The target is shikimate kinase from Cerasibacillus, an enzyme that phosphorylates shikimate on the way to the aromatic amino acids. The site is largely helical, with some adjoining loops, and mixes hydrophobic side chains with many charged ones.

Target sequence: MTIVYLVGFMGSGKSTIAKRLSQLWNETYADTDQEIERMYEKKIPDIFIEQGESAFRDYESKVLKNLNEPIIATGGGIVERKENIEWMKQNGTIIYLYASFHEISKRLKDDMNRPLWGHSLEKRKILYKKRQAMYEACADITVDTDEKDVETVIQDIMECLNKSCMYLASYREVIIKSKER

The starting design is a minibinder of 63 residues in three helices: SADEFVARLREKYREKHGSDLTDEEAYEALIDIAILKWGGDSEESRRLLRAVAERLEESRRRQ

The predicted pose of the binder on its target:
Amino acid sequence: MTIVYLVGFMGSGKSTIAKRLSQLWNETYADTDQEIERMYEKKIPDIFIEQGESAFRDYESKVLKNLNEPIIATGGGIVERKENIEWMKQNGTIIYLYASFHEISKRLKDDMNRPLWGHSLEKRKILYKKRQAMYEACADITVDTDEKDVETVIQDIMECLNKSCMYLASYREVIIKSKER
Amino acid sequence: SADEFVARLREKYREKHGSDLTDEEAYEALIDIAILKWGGDSEESRRLLRAVAERLEESRRRQ
Repeated sequence: MTIVYLVGFMGSGKSTIAKRLSQLWNETYADTDQEIERMYEKKIPDIFIEQGESAFRDYESKVLKNLNEPIIATGGGIVERKENIEWMKQNGTIIYLYASFHEISKRLKDDMNRPLWGHSLEKRKILYKKRQAMYEACADITVDTDEKDVETVIQDIMECLNKSCMYLASYREVIIKSKER
Repeated sequence: SADEFVARLREKYREKHGSDLTDEEAYEALIDIAILKWGGDSEESRRLLRAVAERLEESRRRQ
């Protein structure tokens, strides 16, 4: 089975979708952030504080290349390094879980205290625009998550995978089975 | 905990820059790490954000 890589901005639902796909396909999934913390026995905030962003990106790239689960949820910054993009293109299908800045902001606002909401807003807008361009450029499939529940997003992913590749018989078989529900 | 991350951040900042962060500056820097650099979606990362936001709000009320 070809690896499915989920990319997208924080709040796009990458981990939730990866877990749901794994259940539907009866396959395993991995999350690069969880694997970083497991492999290096450190919490990610400590990595940033003690060693800096460059060290985190090094760990992220190493973890990405060591993972071979059929479904991989990646961190929002996975696209910051060209080597990560090249690896994912060579080893599987990249799915961009698109969410508008408005939707991302709405989802984050629901999780955060009101005093925190306005913090870093301009920096977040700039980051979003930069990364949106990167996700669009690397993705094989883009799925819109705006105003959709998880089950609808899953159905859209399954439909795109079925249309995109006739030679991926394992995906087609799973898609047919899940539509019979 | 949030307090432990703040302490380490302040220590590292002093080592690099020779000056100290205020508590509010340290909380804001942790928020920037969590949101801008890391961008994690885990429940653990959301708990960190909530804990730091609570302390930042408390700090601002005392002003």

One side of the site includes the target's P45, D46, F48 and I49, and the other its M112, L116, H119, K123 and R124. Every structure and every effect on binding described here is predicted by a computer model, and none is measured. Each round makes substitutions in the reference, the best design up to that point, and compares the variant with it.

## Round 1: F5H

F5H makes computed binding go down. The binder's F5, in helix 1, rests against the target's K43, P45, D46 and I49. With the smaller, more polar histidine, the model cannot place the binder reliably, so there are no new contacts to interpret. The starting design remains the reference.

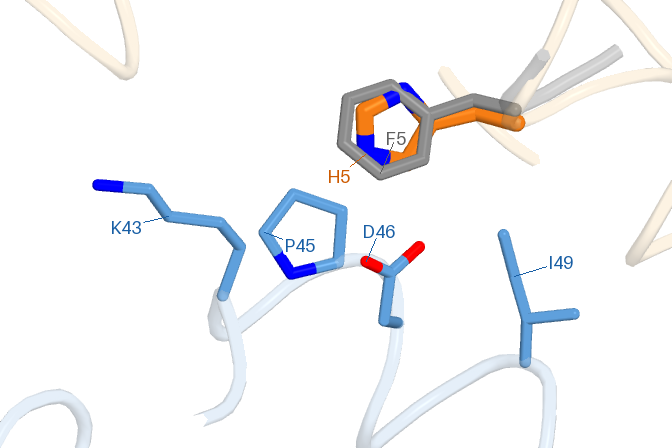
F5H near the target's K43, P45, D46 and I49, with the old side chain gray, the new one orange and target residues blue. Only one of the repeated predictions is pictured each time, with dashes for its possible hydrogen bonds; the text follows the consensus of the predictions, so the two can differ.

## Round 2: F5H+I31G

F5H+I31G comes out ahead in the prediction. The binder's H5 now lies against the target's P45 and hydrogen-bonds to its D46. In helix 2, I31 meets the target's L116 and H119, whereas glycine only grazes L116. The binder's D32 also loses a hydrogen bond to the target's S120, and its A53 leaves the target's L116.

Since F5H alone falls behind, I31G makes the difference here. The lost contacts do not explain why, though removing bulk may let the helix settle more comfortably. Both substitutions enter the reference.

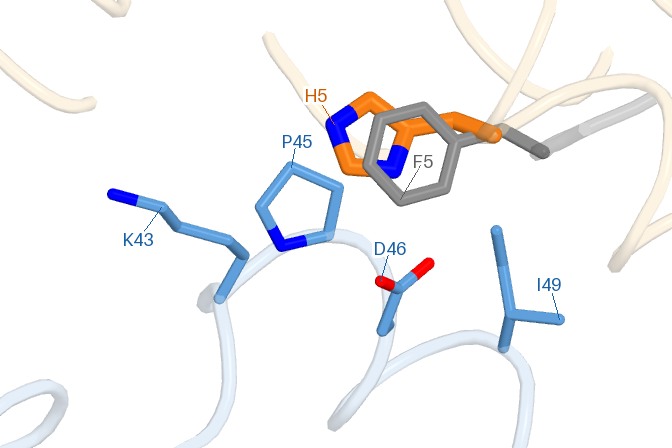
F5H with the target's K43, P45, D46 and I49.

## Round 3: K12V+W38Y

K12V+W38Y is predicted to be severely damaging. In helix 1, valine adds the target's I49 to the E50 contact that lysine makes. In helix 2, W38 hydrogen-bonds to the target's D33 and nestles among its I44, P45 and F48. Tyrosine keeps I44 and F48 and reaches the target's F56 and G76 backbone, but gives up D33 and P45.

New contacts from the binder's L36 to the target's L127 and R131 do not compensate. Losing the indole's fit is a plausible cause, although the pair cannot be separated here. Neither is kept.

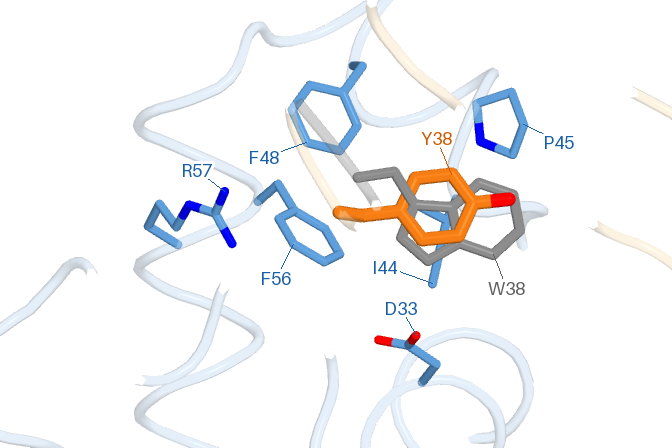
W38Y with the target's D33, I44, P45, F48, F56 and R57.

## Round 4: E28Y

With E28Y, computed binding goes up. The binder's E28, in helix 2, only brushes the target's H119, while tyrosine lies against its P115, L116 and H119. A broad aromatic ring probably covers these ring-shaped and aliphatic side chains better than a carboxylate, which prefers water. Y28 joins the reference.

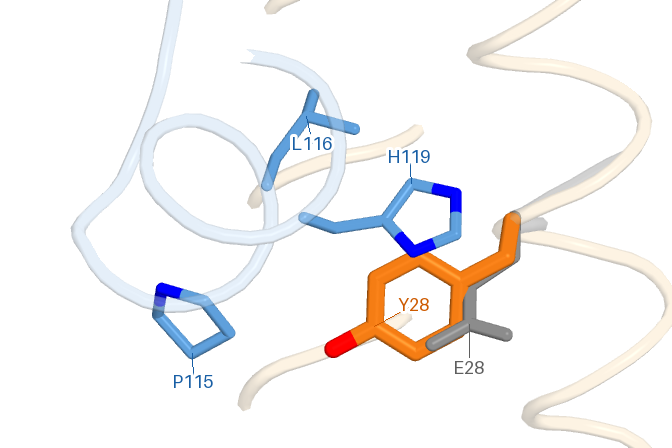
E28Y with the target's P115, L116 and H119.

## Round 5: K12V+L30F

K12V+L30F is predicted to be advantageous. In the reference, the binder's K12 and L30 make only glancing contact with the target's I49. Valine now sits against it, and phenylalanine, from helix 2, spans the target's P45 and I49. Better burial of this nonpolar patch may outweigh the loss of salt bridges from binder R8 to target D46 and from binder D41 to target K14.

Both are carried forward, with the credit shared. That valine can belong to a favorable pair also points to W38Y as the likelier problem in round 3.

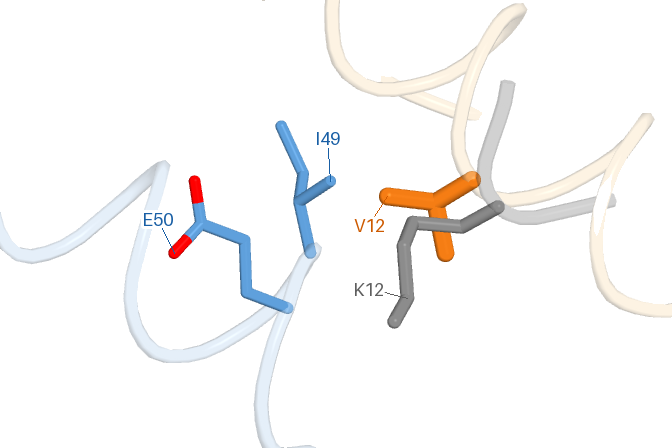
K12V with the target's I49 and E50.

## Round 6: F30W+K37Y

F30W+K37Y falls far behind in the prediction. Tryptophan at binder position 30 keeps the target's P45 but loses its I49. Further along helix 2, tyrosine preserves K37's contact with the target's F48 and its backbone hydrogen bond to the target's R57. Elsewhere, binder I35 leaves target L116, while binder R46 gains a salt bridge to target D111.

Either larger ring could be disturbing the fit, or the lysine's charge may matter. The reference is unchanged.

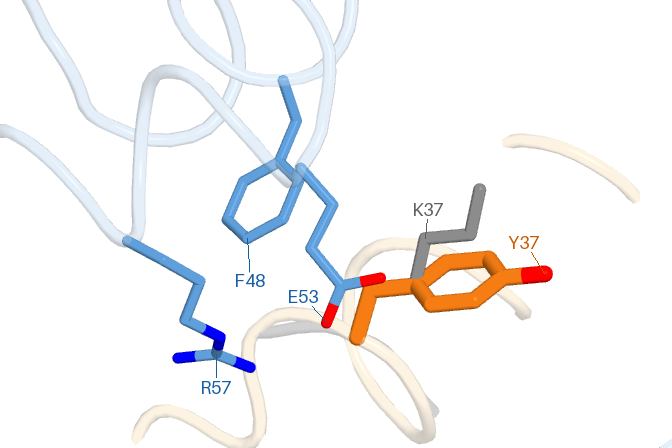
K37Y with the target's F48, E53 and R57.

## Round 7: D32E+A34L

Computed binding rises with D32E+A34L, both in helix 2. Glutamate retains the aspartate's hydrogen bond to the target's H119 and salt bridge to its K123, and its longer chain also rests against H119. The binder's A34 has no consistent partner, and leucine just reaches the target's P45.

These small contact changes leave the source of the gain uncertain. Glutamate also generally suits helices better than aspartate. The pair enters the reference.

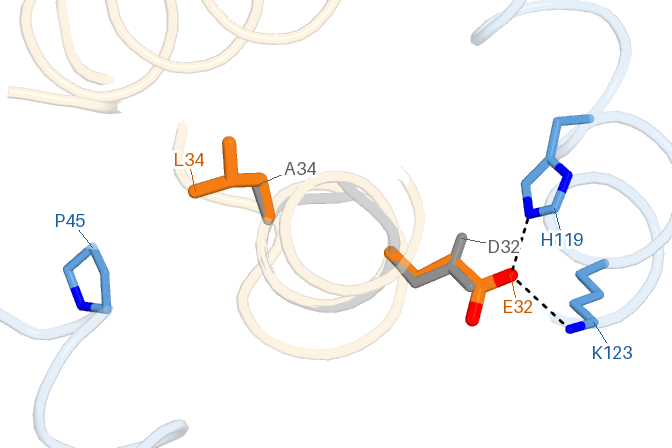
D32E+A34L with the target's P45, H119 and K123.

## Round 8: R50M

R50M is predicted to be tolerated, with little change either way. The binder's R50, in helix 3, forms a salt bridge with the target's D111, whereas methionine leans on the neighboring M112. Binder R46 also leaves D111, and binder D41 regains its salt bridge to target K14. These exchanges may balance, or the D111 pairing may be worth little. The reference keeps arginine.

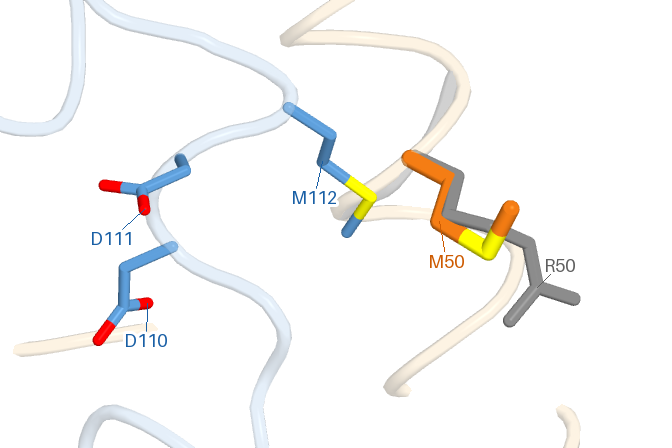
R50M with the target's D110, D111 and M112.

## Round 9: H5Y+Y28E

H5Y+Y28E comes out about level in the prediction. Tyrosine at binder position 5 trades the hydrogen bond to the target's D46 for broader contact with its P45, D46 and I49. Glutamate at position 28 lets go of the target's L116 and H119, while binder K37 picks up target E53.

Given round 4, a cost might be expected from losing Y28. Either Y5 offsets it or Y28 matters less in this background. The variant is set aside.

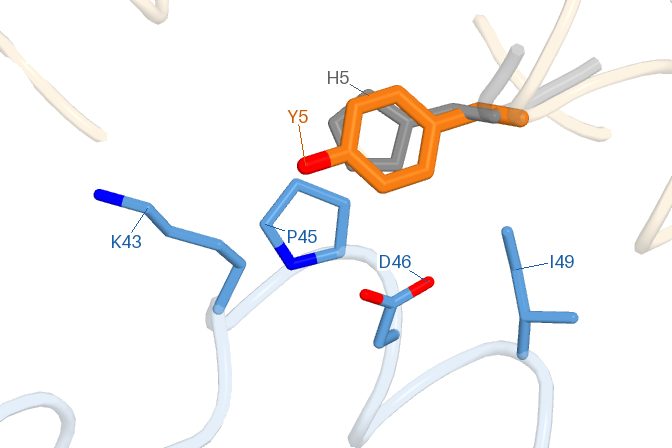
H5Y with the target's K43, P45, D46 and I49.

## Round 10: D41L+L49E

D41L+L49E sends computed binding sharply down. The binder's loop residue D41 hydrogen-bonds to the backbone of the target's G11, which a leucine side chain cannot do, and L41 merely skims the target's M10 and G11. In helix 3, L49 sits against the target's M112, but glutamate loses it and makes only marginal contact with the target's L116 and R124. Binder R46 and R50 also lose their close fit against target D111.

Each substitution plausibly mismatches its surroundings, one putting hydrocarbon at a polar spot and the other charge at a nonpolar one. Neither is retained.

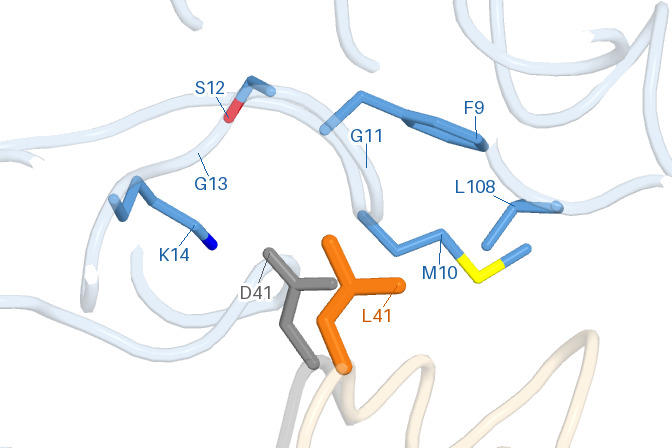
D41L with the target's F9, M10, G11, S12, G13, K14 and L108.

## Round 11: I35Y

I35Y leaves computed binding essentially unchanged. The binder's I35, in helix 2, touches the target's M112, L116 and R124. Tyrosine keeps M112 and R124, exchanging L116 for the target's W117 and S120. There appears to be room for a ring here, but no net reward, so isoleucine stays.

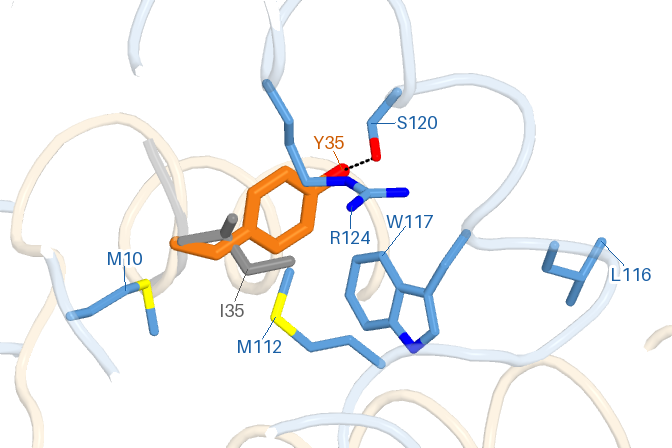
I35Y with the target's M10, M112, L116, W117, S120 and R124.

## Round 12: H5F+E32K

The prediction finds H5F+E32K strongly damaging. In the reference, binder H5 hydrogen-bonds to target D46, and binder E32 engages target H119 and K123. The variant has no dependable bound structure.

Phenylalanine at position 5 is compatible with the starting interface, so suspicion falls on E32K, which would put a positive charge beside the target's K123. This remains an inference, and both substitutions are dropped.

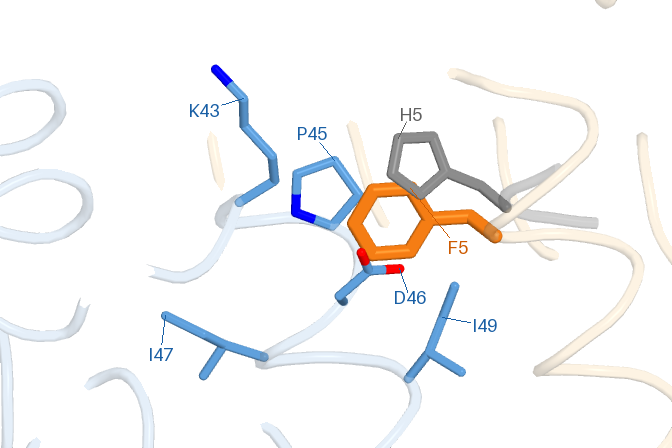
H5F, with the variant laid onto the earlier design's pose, near the target's K43, P45, D46, I47 and I49.

## Round 13: F30D+R60L

F30D+R60L comes out far behind in the prediction. The binder's F30 covers the target's P45 and I49, while R60, late in helix 3, hardly reaches the target's P115. Again the model finds no convincing placement for the variant. Forcing aspartate against a hydrophobic patch seems the likelier cause, though neither change is tested alone. The reference stands.

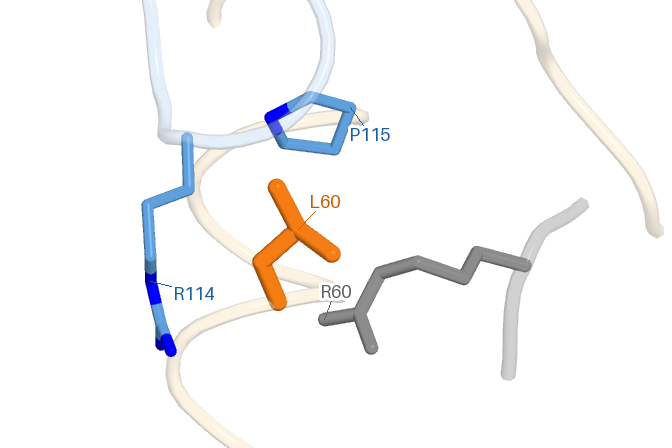
R60L, with the variant laid onto the earlier design's pose, near the target's R114 and P115.

## Round 14: H5Y+R46L

H5Y+R46L is predicted to be roughly neutral. The binder's Y5 again spreads over the target's P45, D46 and I49 without histidine's hydrogen bond, and binder K37 again meets target E53. In helix 3, leucine abandons R46's contact with the target's D111. Unless the effects cancel, neither that contact nor the hydrogen bond is essential. The pair is not adopted.

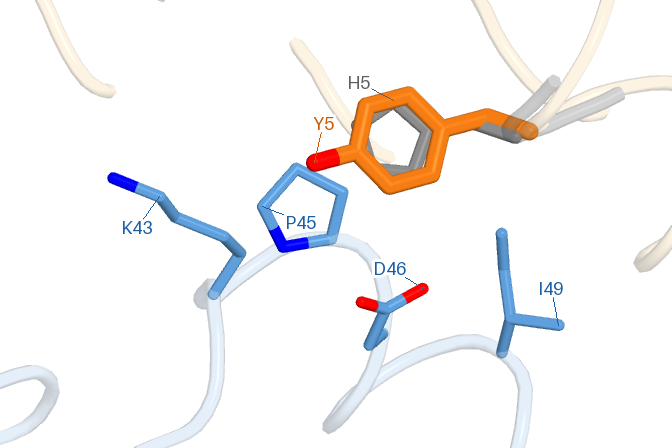
H5Y with the target's K43, P45, D46 and I49.

## Round 15: R50V

Computed binding holds steady with R50V. Valine loses the salt bridge to the target's D111 and finds no regular partner. Binder R46 leaves D111 too, while binder E57 gains a salt bridge to target R114. Together with R50M, this suggests that the D111 pairing is dispensable or easily replaced. With no advantage, valine is not kept.

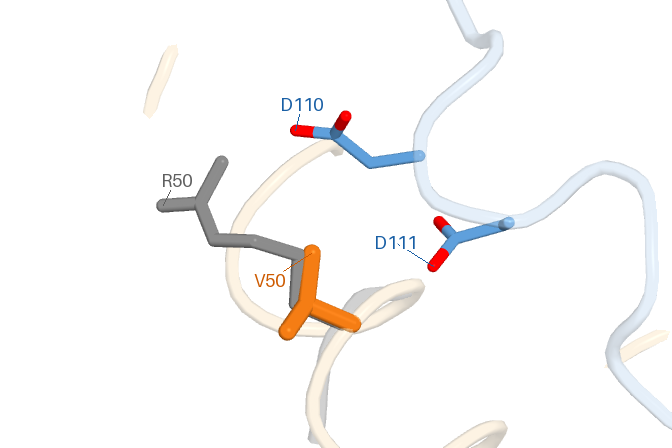
R50V with the target's D110 and D111.

## Round 16: W38M

W38M causes a large drop in computed binding. Methionine still touches the target's I44, P45 and F48 but loses the contact and hydrogen bond with its D33. The backbone hydrogen bond from binder K37 to target R57 also disappears, and added contacts with the target's K123 and E53 do not make up for it.

This single substitution isolates the value of W38. Both tyrosine and methionine lose D33, suggesting that the pocket favors tryptophan's combination of a large flat surface and a well-placed hydrogen-bond donor. W38 stays.

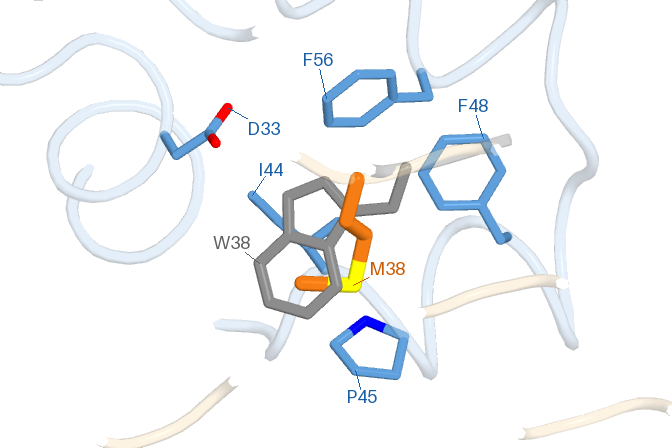
W38M with the target's D33, I44, P45, F48 and F56.

## Round 17: L9I+L56M

L9I+L56M is predicted to be highly damaging. Isoleucine in helix 1 still meets the target's I49, and methionine in helix 3 still meets its L116. Binder V12 loses contact with that I49 as binder R8 gains it. Such modest shifts do not explain so large a drop, and neither substitution is carried forward.

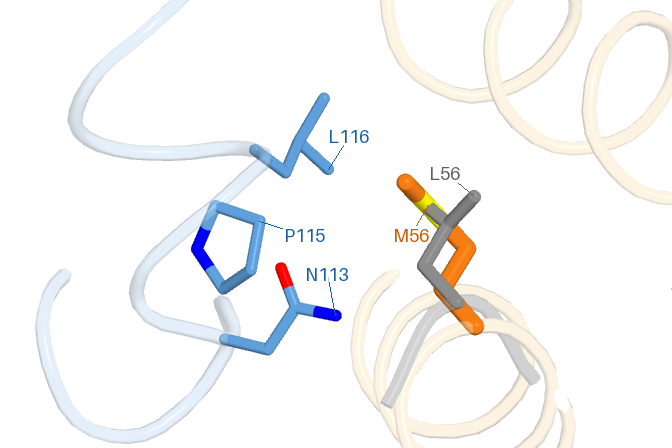
L56M with the target's N113, P115 and L116.

## The final design

The best design overall is the reference from round 7, carrying F5H+K12V+E28Y+L30F+I31G+D32E+A34L. Its computed binding is far better than that of the start, and its interface is predicted with confidence.

Final sequence: SADEHVARLREVYREKHGSDLTDEEAYYAFGEILILKWGGDSEESRRLLRAVAERLEESRRRQ

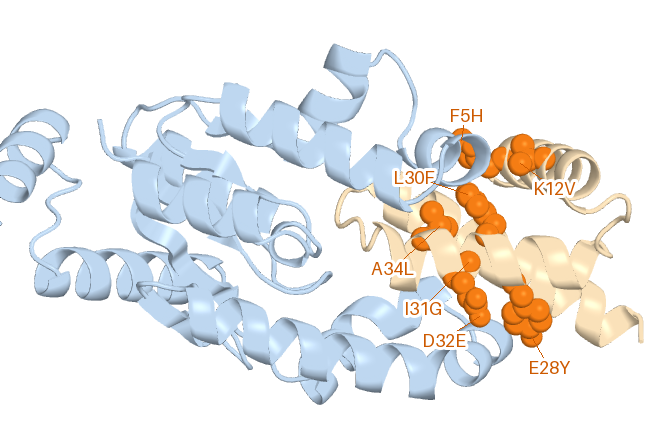
The whole final complex, with the target pale blue, the binder pale orange and side chains that differ from the start as orange spheres.

## What this target wants

The predictions favor tryptophan at binder position 38, bonded to the target's D33 and enclosed by its I44, P45 and F48. They also favor hydrophobic cover for the target's P45 and I49, supplied by the binder's L9, V12 and F30, with histidine or tyrosine nearby at position 5.

Across the site, the favored arrangement has tyrosine at binder position 28 against the target's L116 and H119, glycine at 31, and an acid at 32 facing the target's K123. Results from paired substitutions support the binder's L34, its D41 beside the target's G11 backbone and its L49 against the target's M112. Binder positions 35, 46 and 50 appear more permissive.

The clearest thing to avoid, according to the predictions, is replacing W38. With less certainty, because they come in pairs, the results also argue against acids at binder positions 30 and 49, a positive charge at 32, a nonpolar residue at 41, larger rings at 30 and 37, and even conservative swaps of L9 and L56.